# Shaping a nanobody against an ArnR1-like winged helix domain

The nanobody covers a largely hydrophobic surface formed by several helices and a C-terminal loop, with charged residues along its edges. This surface belongs to an ArnR1-like winged helix-turn-helix domain-containing protein from Nitrososphaeria. All structures and outcomes here are model predictions, and none comes from an experiment.

Target: MDKRNRFEIVADILTVLEREGAMYKTQIANKCNLDTRMLGRYIDMLLDARLITHDPDQPRAFIITDEGRRYLILYRRIKQMLSDYEFNLH

Starting nanobody: QVQLQESGGGLVQAGGSLRLSCAASGNILRIAIMGWYRQAPGKERELVASILFDGRTGYADSVKGRFTISRDNAKNTVYLQMNSLKPEDTAVYYCAALTFEGVDSGRPRSDAYDYWGQGTQVTVSS

Computed backbone of the complex, before any changes:
């Protein structure tokens, strides 16, 4: 059972694309431990948000965009900052 | 951009319940925190409940045990279940969202959310 929230899964996908370059759906699913149906939904979401795009040389493959790289850096920084932050409404 | 649409407000007798909904649309992956604020006449706006991107929740002391915030990711909707309502819960309730960029601005502020809904009136009669 996958215990990752949607943002962790997004970050995993973006991390793999940043590290490996252009990848097909099946490669992303394998590297990120996602089934194909679940991955399809995340790919659609990431395309809509412009965090990934189709590789112009390999149209079935995906690449991370500059916005995706900035999102990943920001997410990691905020995740670290909030991991030590007590989020209470005092 | 992110758009927030509240619904579910209304008139209810003391002791009753209401459920508020906040549907988010647009670039929702930018949202780090969603929350509910309320503002009663003559008072400053106060944070009632919040939910973080990782699922952690927080509540004002005045609503703990009575209000529950939750999220349906499939519908991109956040809910505020309000039980055991009291006349002092009467207010306009606002849905608000704080982006990862907003958190990154270096100032965690309970009133500095990036996006706001239009508000929904909740009136609790005695």
């Amino acid at each position: 059972m996958d215990k990752r929230n949607r943002f962790e899964i997004v970050a995993d996908i973006l991390t793999v694309l940043e590290r490996e370059g252009a990848m097909y759906k099946t490669q992303i699913a394998n590297k990120c431990n996602l089934d194909t149906r679940m991955l399809g939904r995340y790919i659609d979401m990431l395309l809509d948000a412009r965090l990934i795009t189709h590789d112009p040389d390999q149209p079935r493959a995906f690449i991370i965009t500059d916005e995706g790289r900035r999102y990943l850096i920001l997410y990691r920084r905020i995740k670290q900052m909030l991991s030590d932050y007590e989020f209470n409404l005092h | 951009q992110v758009q927030l649409q509240e619904s579910g407000g209304g008139l209810v007798q003391a002791g009753g319940s209401l459920r508020l909904s906040c549907a988010a649309s647009g670039n929702i992956l930018r949202i780090a925190i969603m929350g509910w604020y309320r503002q009663a006449p003559g008072k400053e706006r106060e944070l009632v409940a919040s939910i973080l991107f990782d699922g952690r929740t927080g509540y004002a002391d005045s609503v703990k045990g009575r209000f529950t915030i939750s999220r349906d990711n499939a519908k991109n909707t956040v809910y505020l279940q309000m039980n055991s309502l009291k006349p002092e819960d009467t207010a306009v309730y606002y849905c608000a969202a704080l982006t990862f960029e907003g958190v990154d601005s270096g100032r965690p502020r309970s009133d500095a959310y990036d996006y706001w809904g239009q508000g929904t009136q909740v009136t609790v009669s005695s």

Residues are numbered sequentially along each chain, without an antibody numbering scheme. Each round mutates the template, meaning the best nanobody so far, and is compared with it.

## Round 1: What does L29I do?

L29I is predicted to be helpful and becomes the template. In CDR1, L29 rests against target V10, M45 and Y71. Isoleucine retains V10, M45 and a backbone hydrogen bond to Y71, while packing against Y71 passes to binder F100. Binder R30 gains a hydrogen bond to the backbone of target A49, though binder D104 leaves target I78. Branching nearer the backbone may seat the loop better.

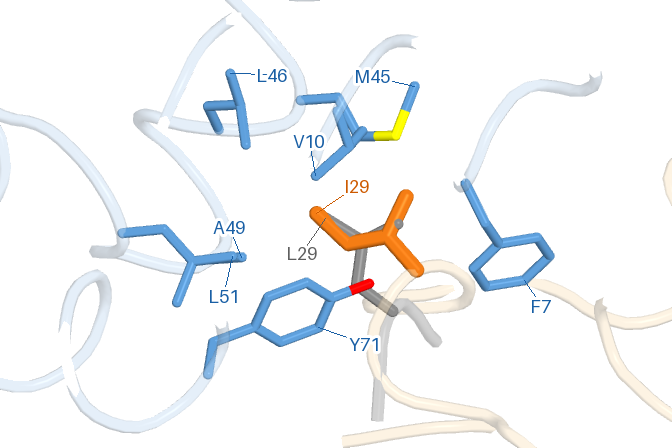
L29I near target V10, M45 and Y71, with the old side chain gray, the new one orange and target residues blue. Each close-up shows one of several predicted models, with close polar atoms joined by dashes; the text follows the consensus of the predictions, so the two can differ.

## Round 2: How does D54E fare?

Predicted affinity is essentially unchanged, so the template stays. D54, in CDR2, only grazes target N5 and L82, and the longer glutamate reaches far enough to lie against L82. A leucine offers its charge no partner, which may be why the added contact brings little.

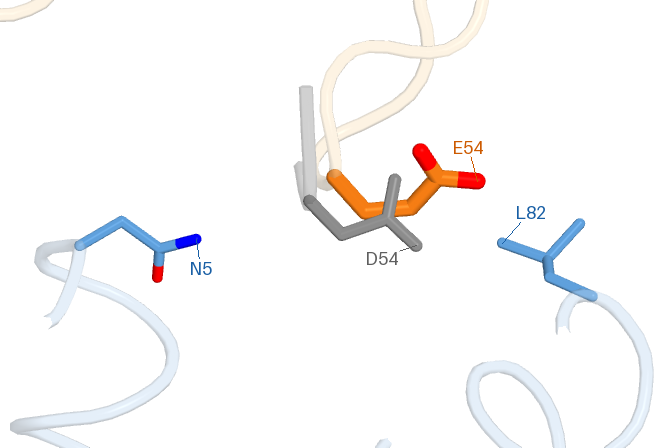
D54E beside target N5 and L82.

## Round 3: What comes of I33W+F53E?

The pair is predicted to diminish binding sharply, and no reliable pose emerges. In the template, I33 of CDR1 touches target L89, while F53 of CDR2 lies among target F7, Y75, K79 and L82. Tryptophan may crowd the first site, and glutamate puts a charge into the mostly nonpolar second. Either could be responsible.

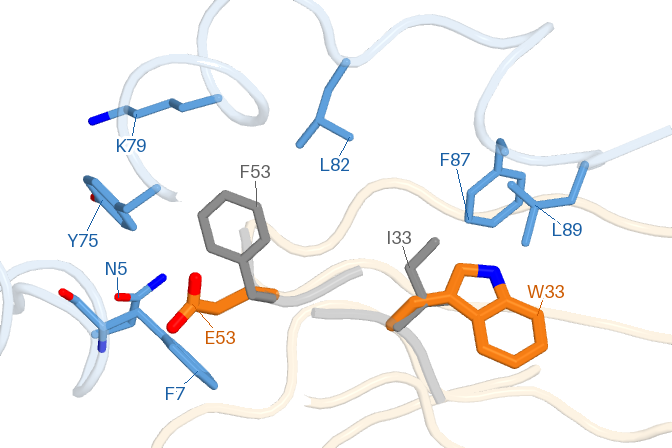
I33W+F53E laid onto the template's pose, near target F7, Y75, K79, L82 and L89.

## Round 4: What is the effect of R30P+P108L?

This variant is far inferior by the score and cannot be placed with confidence. R30, in CDR1, bonds to the backbone of target A49 and forms a salt bridge with target E67. Proline can do neither with its side chain, and it constrains the loop. P108 of CDR3 hardly meets target L89, but replacing a proline could also reshape that loop.

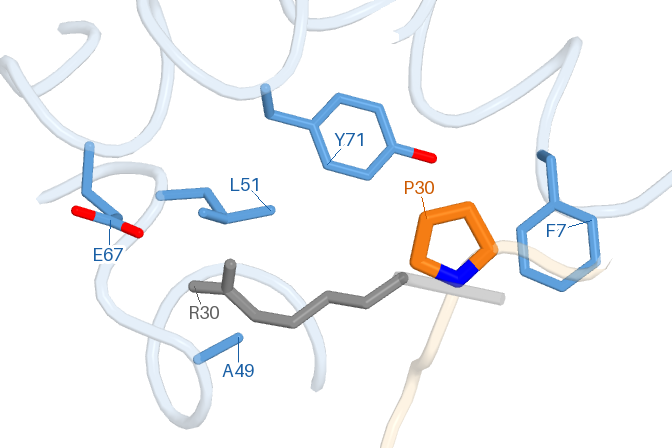
R30P near target A49, L51, E67 and Y71.

## Round 5: Where does F53L+D104S lead?

Predicted affinity falls steeply, leaving the binding geometry uncertain. Leucine offers less surface than F53 to target F7, Y75, K79 and L82. In CDR3, D104 touches target L74 and pairs with target R77, a salt bridge that neutral serine cannot make. The two effects cannot be separated.

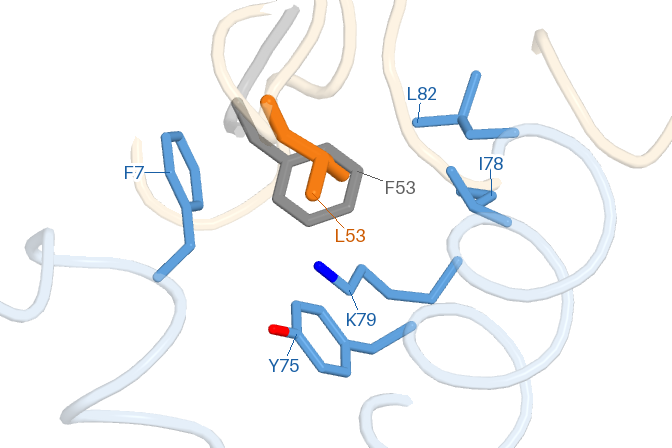
F53L among target F7, Y75, K79 and L82.

## Round 6: How does I29W compare?

I29W is predicted to be very harmful, with no dependable pose. Binder I29 nestles against target V10 and M45 while its backbone bonds to target Y71. Since leucine and isoleucine both fit here, the likely problem is the bulk of tryptophan's double ring.

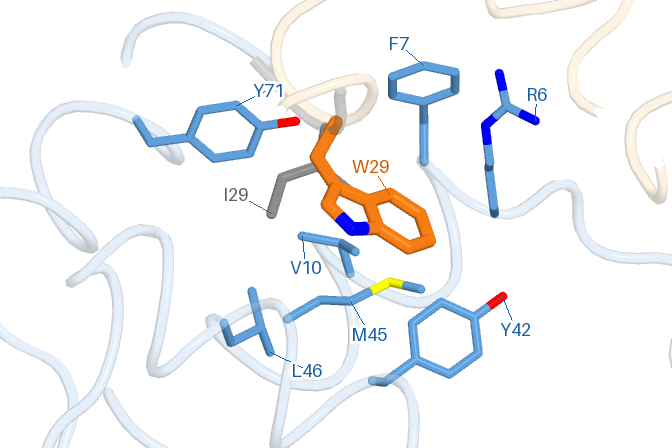
I29W beside target V10, M45 and Y71.

## Round 7: What happens with T57K+F100L?

Together they are predicted to diminish binding greatly, and the complex has no trustworthy arrangement. T57 of CDR2 just brushes target F87, whereas F100 of CDR3 sits among target F7, Y71, Y75 and I78. Losing a ring from this aromatic cluster is a plausible cause, although the new lysine may contribute.

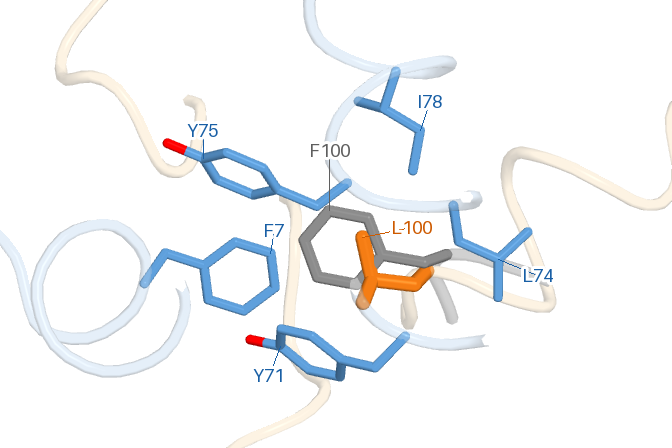
F100L among target F7, Y71, Y75 and I78.

## Round 8: What does F53Y change?

By the score, F53Y is far inferior, and its pose is unresolved. Tyrosine adds only a hydroxyl to the ring that meets target F7, Y75, K79 and L82. That polar group may be hard to accommodate in this template's arrangement, but without a reliable structure the cause remains open.

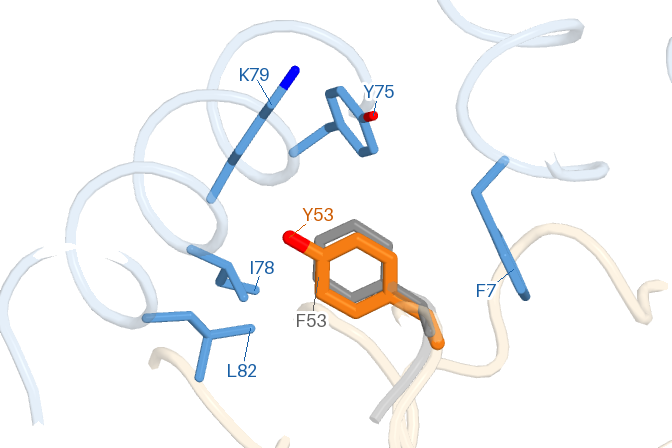
F53Y near target F7, Y75, K79 and L82.

## Round 9: How does E101Y turn out?

Predicted affinity drops a long way, and no convincing complex forms in the model. E101, in CDR3, leans on target L74. A large ring might crowd that helix, or the negative charge may matter to the loop. The known contact does not settle which.

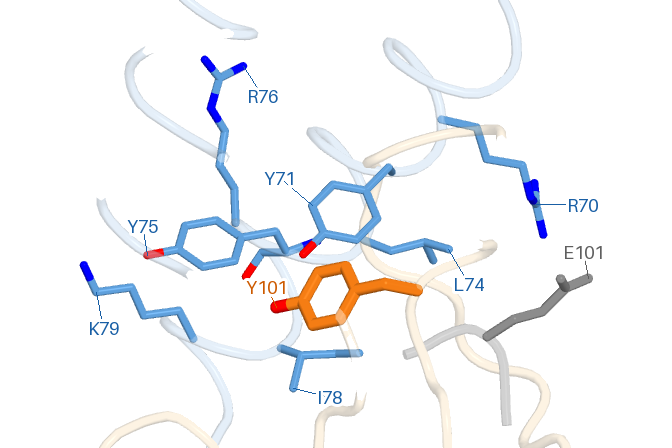
E101Y laid onto the template's pose, near target R70, Y71, L74 and Y75.

## Round 10: What follows from I28M+R30F?

This CDR1 pair is predicted to boost binding greatly and becomes the template. M28, like I28, only skims target R6 and F7. F30 trades arginine's hydrogen bond and salt bridge for packing against target A49, L51 and Y71. Binder D104 regains target I78, while binder F100 leaves Y71 and framework N73 loses a backbone bond to target R6. Covering the nonpolar patch with a ring probably explains the gain, though R30F is not tested alone.

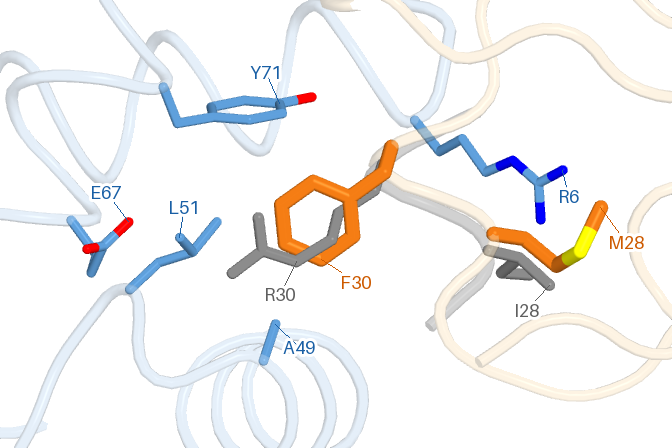
I28M+R30F near target R6, A49, L51, E67 and Y71.

## Round 11: How does T57Y+F100W fare?

The combination is predicted to be very harmful. Binder Y57 makes no lasting contact. W100 keeps target F7, Y75 and I78 but exchanges L74 for Y71. The pose shifts, and binder I29 loses target R6, F7 and V10. Binder F53 gains target L82 and binder N73 recovers its bond, apparently without compensating. The larger ring may be levering CDR1 out of place.

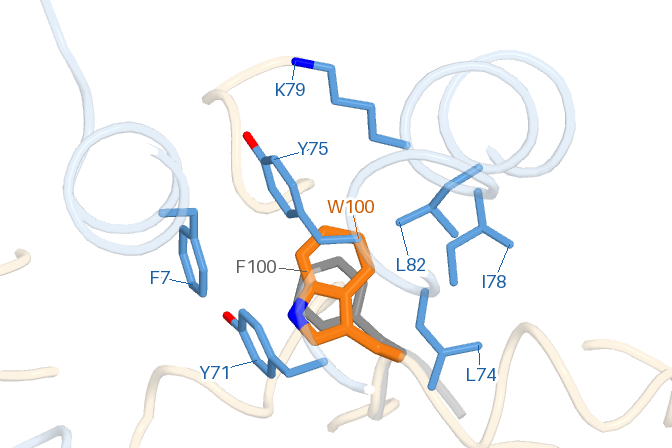
F100W among target F7, Y71, L74, Y75 and I78.

## Round 12: What does N27G+P108A do?

The pair is predicted to be harmless but brings no gain, so the template stands. In CDR1, glycine gives up N27's faint contact with target D48 and A49. In CDR3, A108 just reaches target F87, and framework N73 swaps packing on target R6 for a backbone bond. Both mutated positions seem peripheral in this pose.

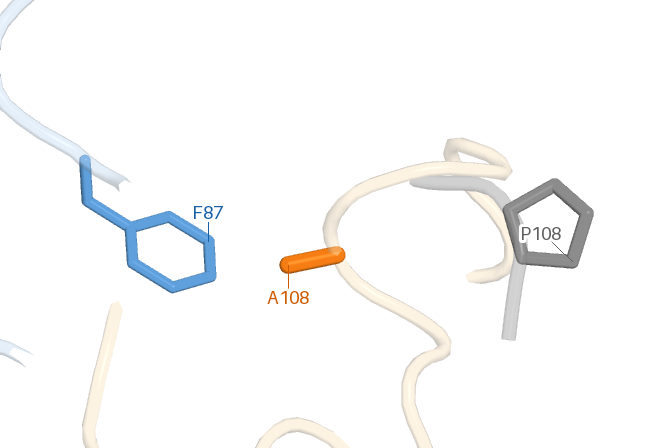
P108A beside target F87, with the template laid onto the new pose.

## Round 13: What comes of I31V+V103L?

Predicted affinity rises, and both mutations enter the template. V31 in CDR1 grazes target F7 as isoleucine did, and L103 in CDR3 rests on target I78 as valine did. Binder R109 gains packing against target F87, while framework N73 loses its packing on target R6. The longer leucine may cover the helix better, but the contacts do not clearly explain the gain.

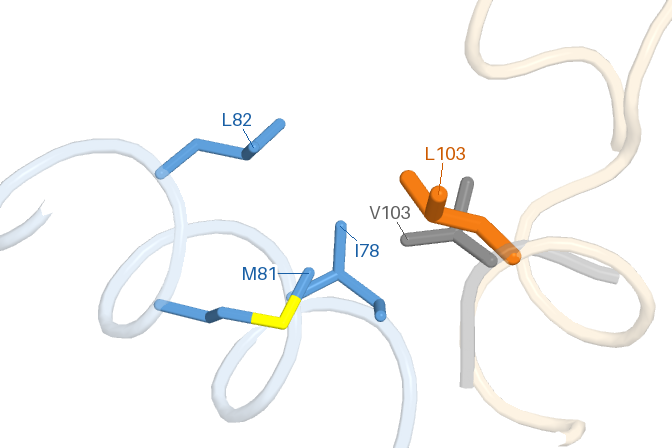
V103L near target I78, M81 and L82.

## Round 14: How does S50M+F100W compare?

It is inferior to the template by the score. M50 in CDR2 reaches target F87 and L89, where serine made little contact. W100 adds target Y71 to phenylalanine's partners, and binder F53 gains target L82. Yet binder I29 again loses target R6, F7 and V10. This repeat of round 11 suggests that tryptophan at 100 makes its contacts at CDR1's expense.

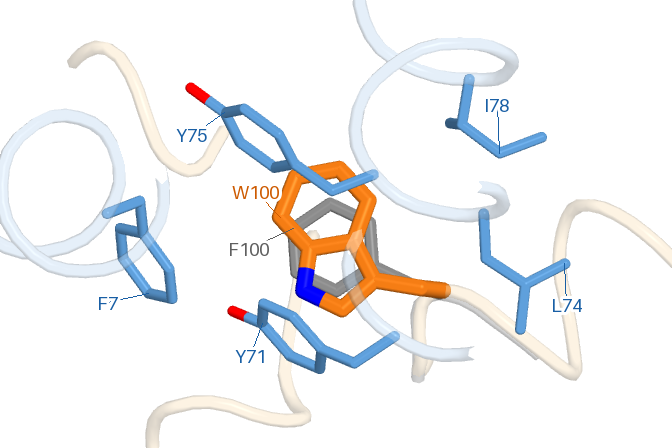
F100W near target F7, Y71, L74, Y75 and I78.

## Round 15: What is the effect of F30L+F100M?

Predicted affinity falls sharply. Binder L30 holds target Y71 but lets go of A49 and L51. M100 keeps phenylalanine's partners and adds Y71, while binder I29 loses target F7 and Y71, and binder F53 loses target Y75. Binder N27 forms new hydrogen bonds to target D48 and the M45 backbone. These seem a poor substitute for two flat, rigid rings.

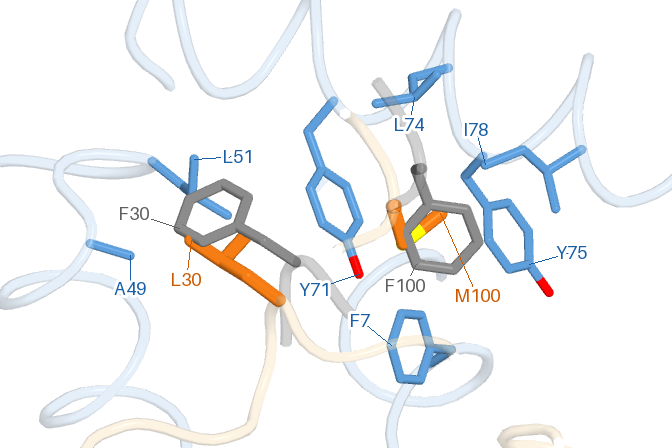
F30L+F100M near target F7, A49, L51, Y71, Y75 and I78.

## Round 16: What happens with N27K+F53Y?

The variant is about level with the template by the score and is not kept. Binder K27 settles against target A49. Y53 retains target F7 and Y75 but loses K79, and binder I29 loses target R6. Unlike in round 8, tyrosine is tolerated, perhaps because of the mutations adopted since or the accompanying lysine.

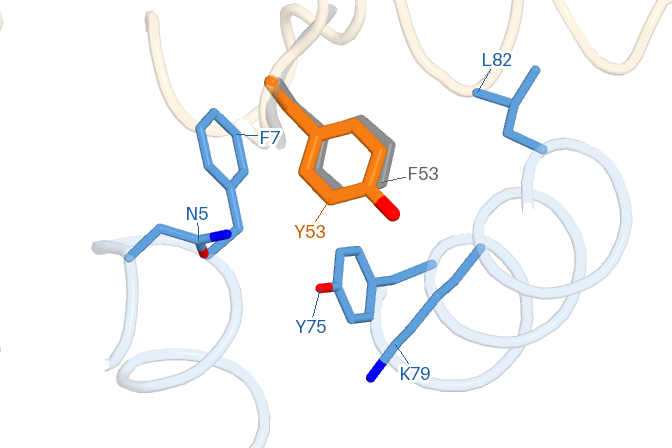
F53Y beside target F7, Y75, K79 and L82.

## Round 17: Where does F30L+Y59I lead?

This pair is predicted to diminish binding. Position 59 in CDR2 has no stable target contact with either side chain. Binder L30 touches target A49 but loses L51 and Y71. The pose moves: binder I29 exchanges target R6, F7 and Y71 for L46, and binder N27 again bonds to target M45 and D48. As in round 15, leucine appears unable to span the patch that phenylalanine covers.

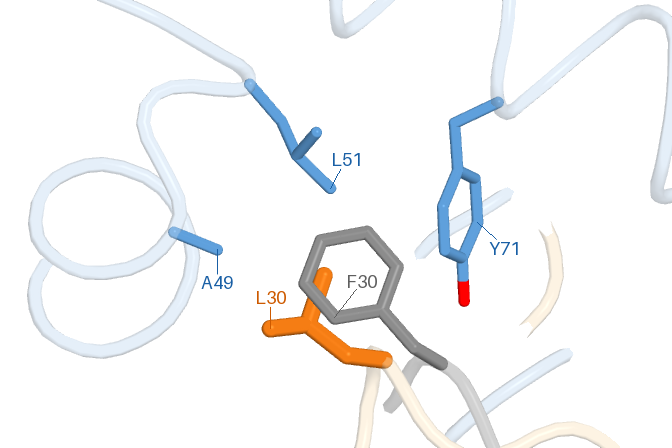
F30L near target A49, L51 and Y71.

## Round 18: How does L52W+D104Y turn out?

The mutations are predicted to be harmful together. W52 in CDR2 adds target L82 to its contact with F87. Binder Y104 lies against target L74, R77 and I78 but cannot form aspartate's salt bridge. Binder F53 and F100 gain contacts, while binder I29 loses target Y71 and binder R109 loses target F87. The missing charge pair may outweigh the extra packing, though tryptophan could share the blame.

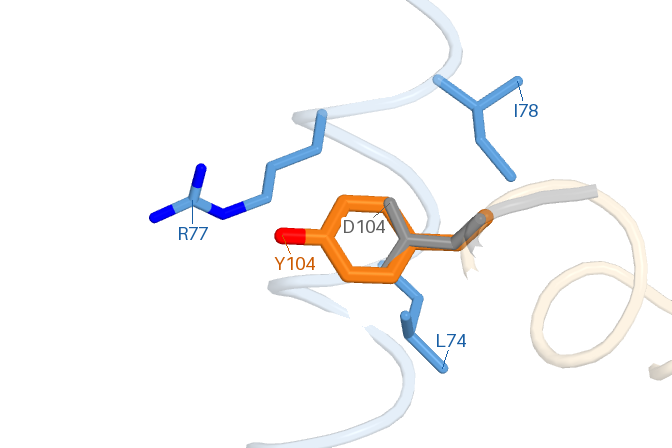
D104Y beside target L74, R77 and I78.

## The best design and what the target favors

The best design comes from round 13 and carries I28M+L29I+R30F+I31V+V103L. It is far superior to the starting nanobody by the score, and its interface is modelled with confidence.

Final nanobody: QVQLQESGGGLVQAGGSLRLSCAASGNMIFVAIMGWYRQAPGKERELVASILFDGRTGYADSVKGRFTISRDNAKNTVYLQMNSLKPEDTAVYYCAALTFEGLDSGRPRSDAYDYWGQGTQVTVSS

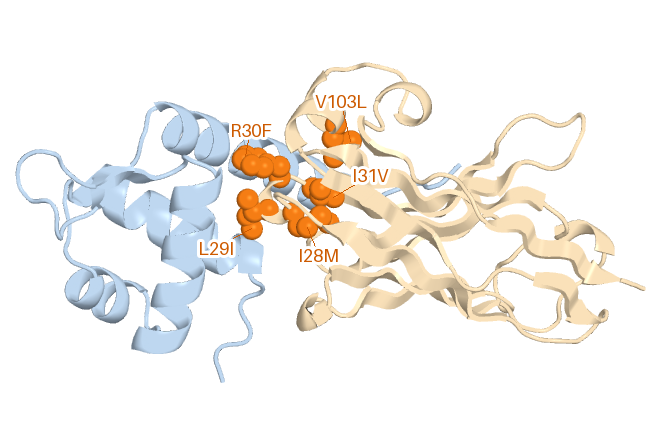
The final complex, with the target pale blue, the binder pale orange and side chains that differ from the start as orange spheres.

The predictions favor closely fitted hydrophobic side chains on the target's helices. In CDR1, isoleucine at 29 suits target F7, V10 and M45, with its backbone bonded to Y71, and phenylalanine at 30 spans target A49, L51 and Y71. Position 53 suits an aromatic ring against target F7 and Y75, with phenylalanine safer than tyrosine. In CDR3, phenylalanine at 100 fits among target F7, L74, Y75 and I78, and leucine at 103 rests on I78. The evidence at 30, 100 and 103 comes only from paired mutations.

Around this core, the predictions favor keeping binder D104 paired with target R77 and leaving binder E101 in place. Binder I33, L52 and R109 cover target F87, while binder R56 and N76 supply hydrogen bonds to the target's L82 backbone and R6, respectively.

They argue against tryptophan at 29 or 100, tyrosine at 101, and replacing the rings at 30, 53 or 100 with nonaromatic side chains. Extra contacts alone are no guide, since several variants gain some while loosening the predicted fit of binder I29.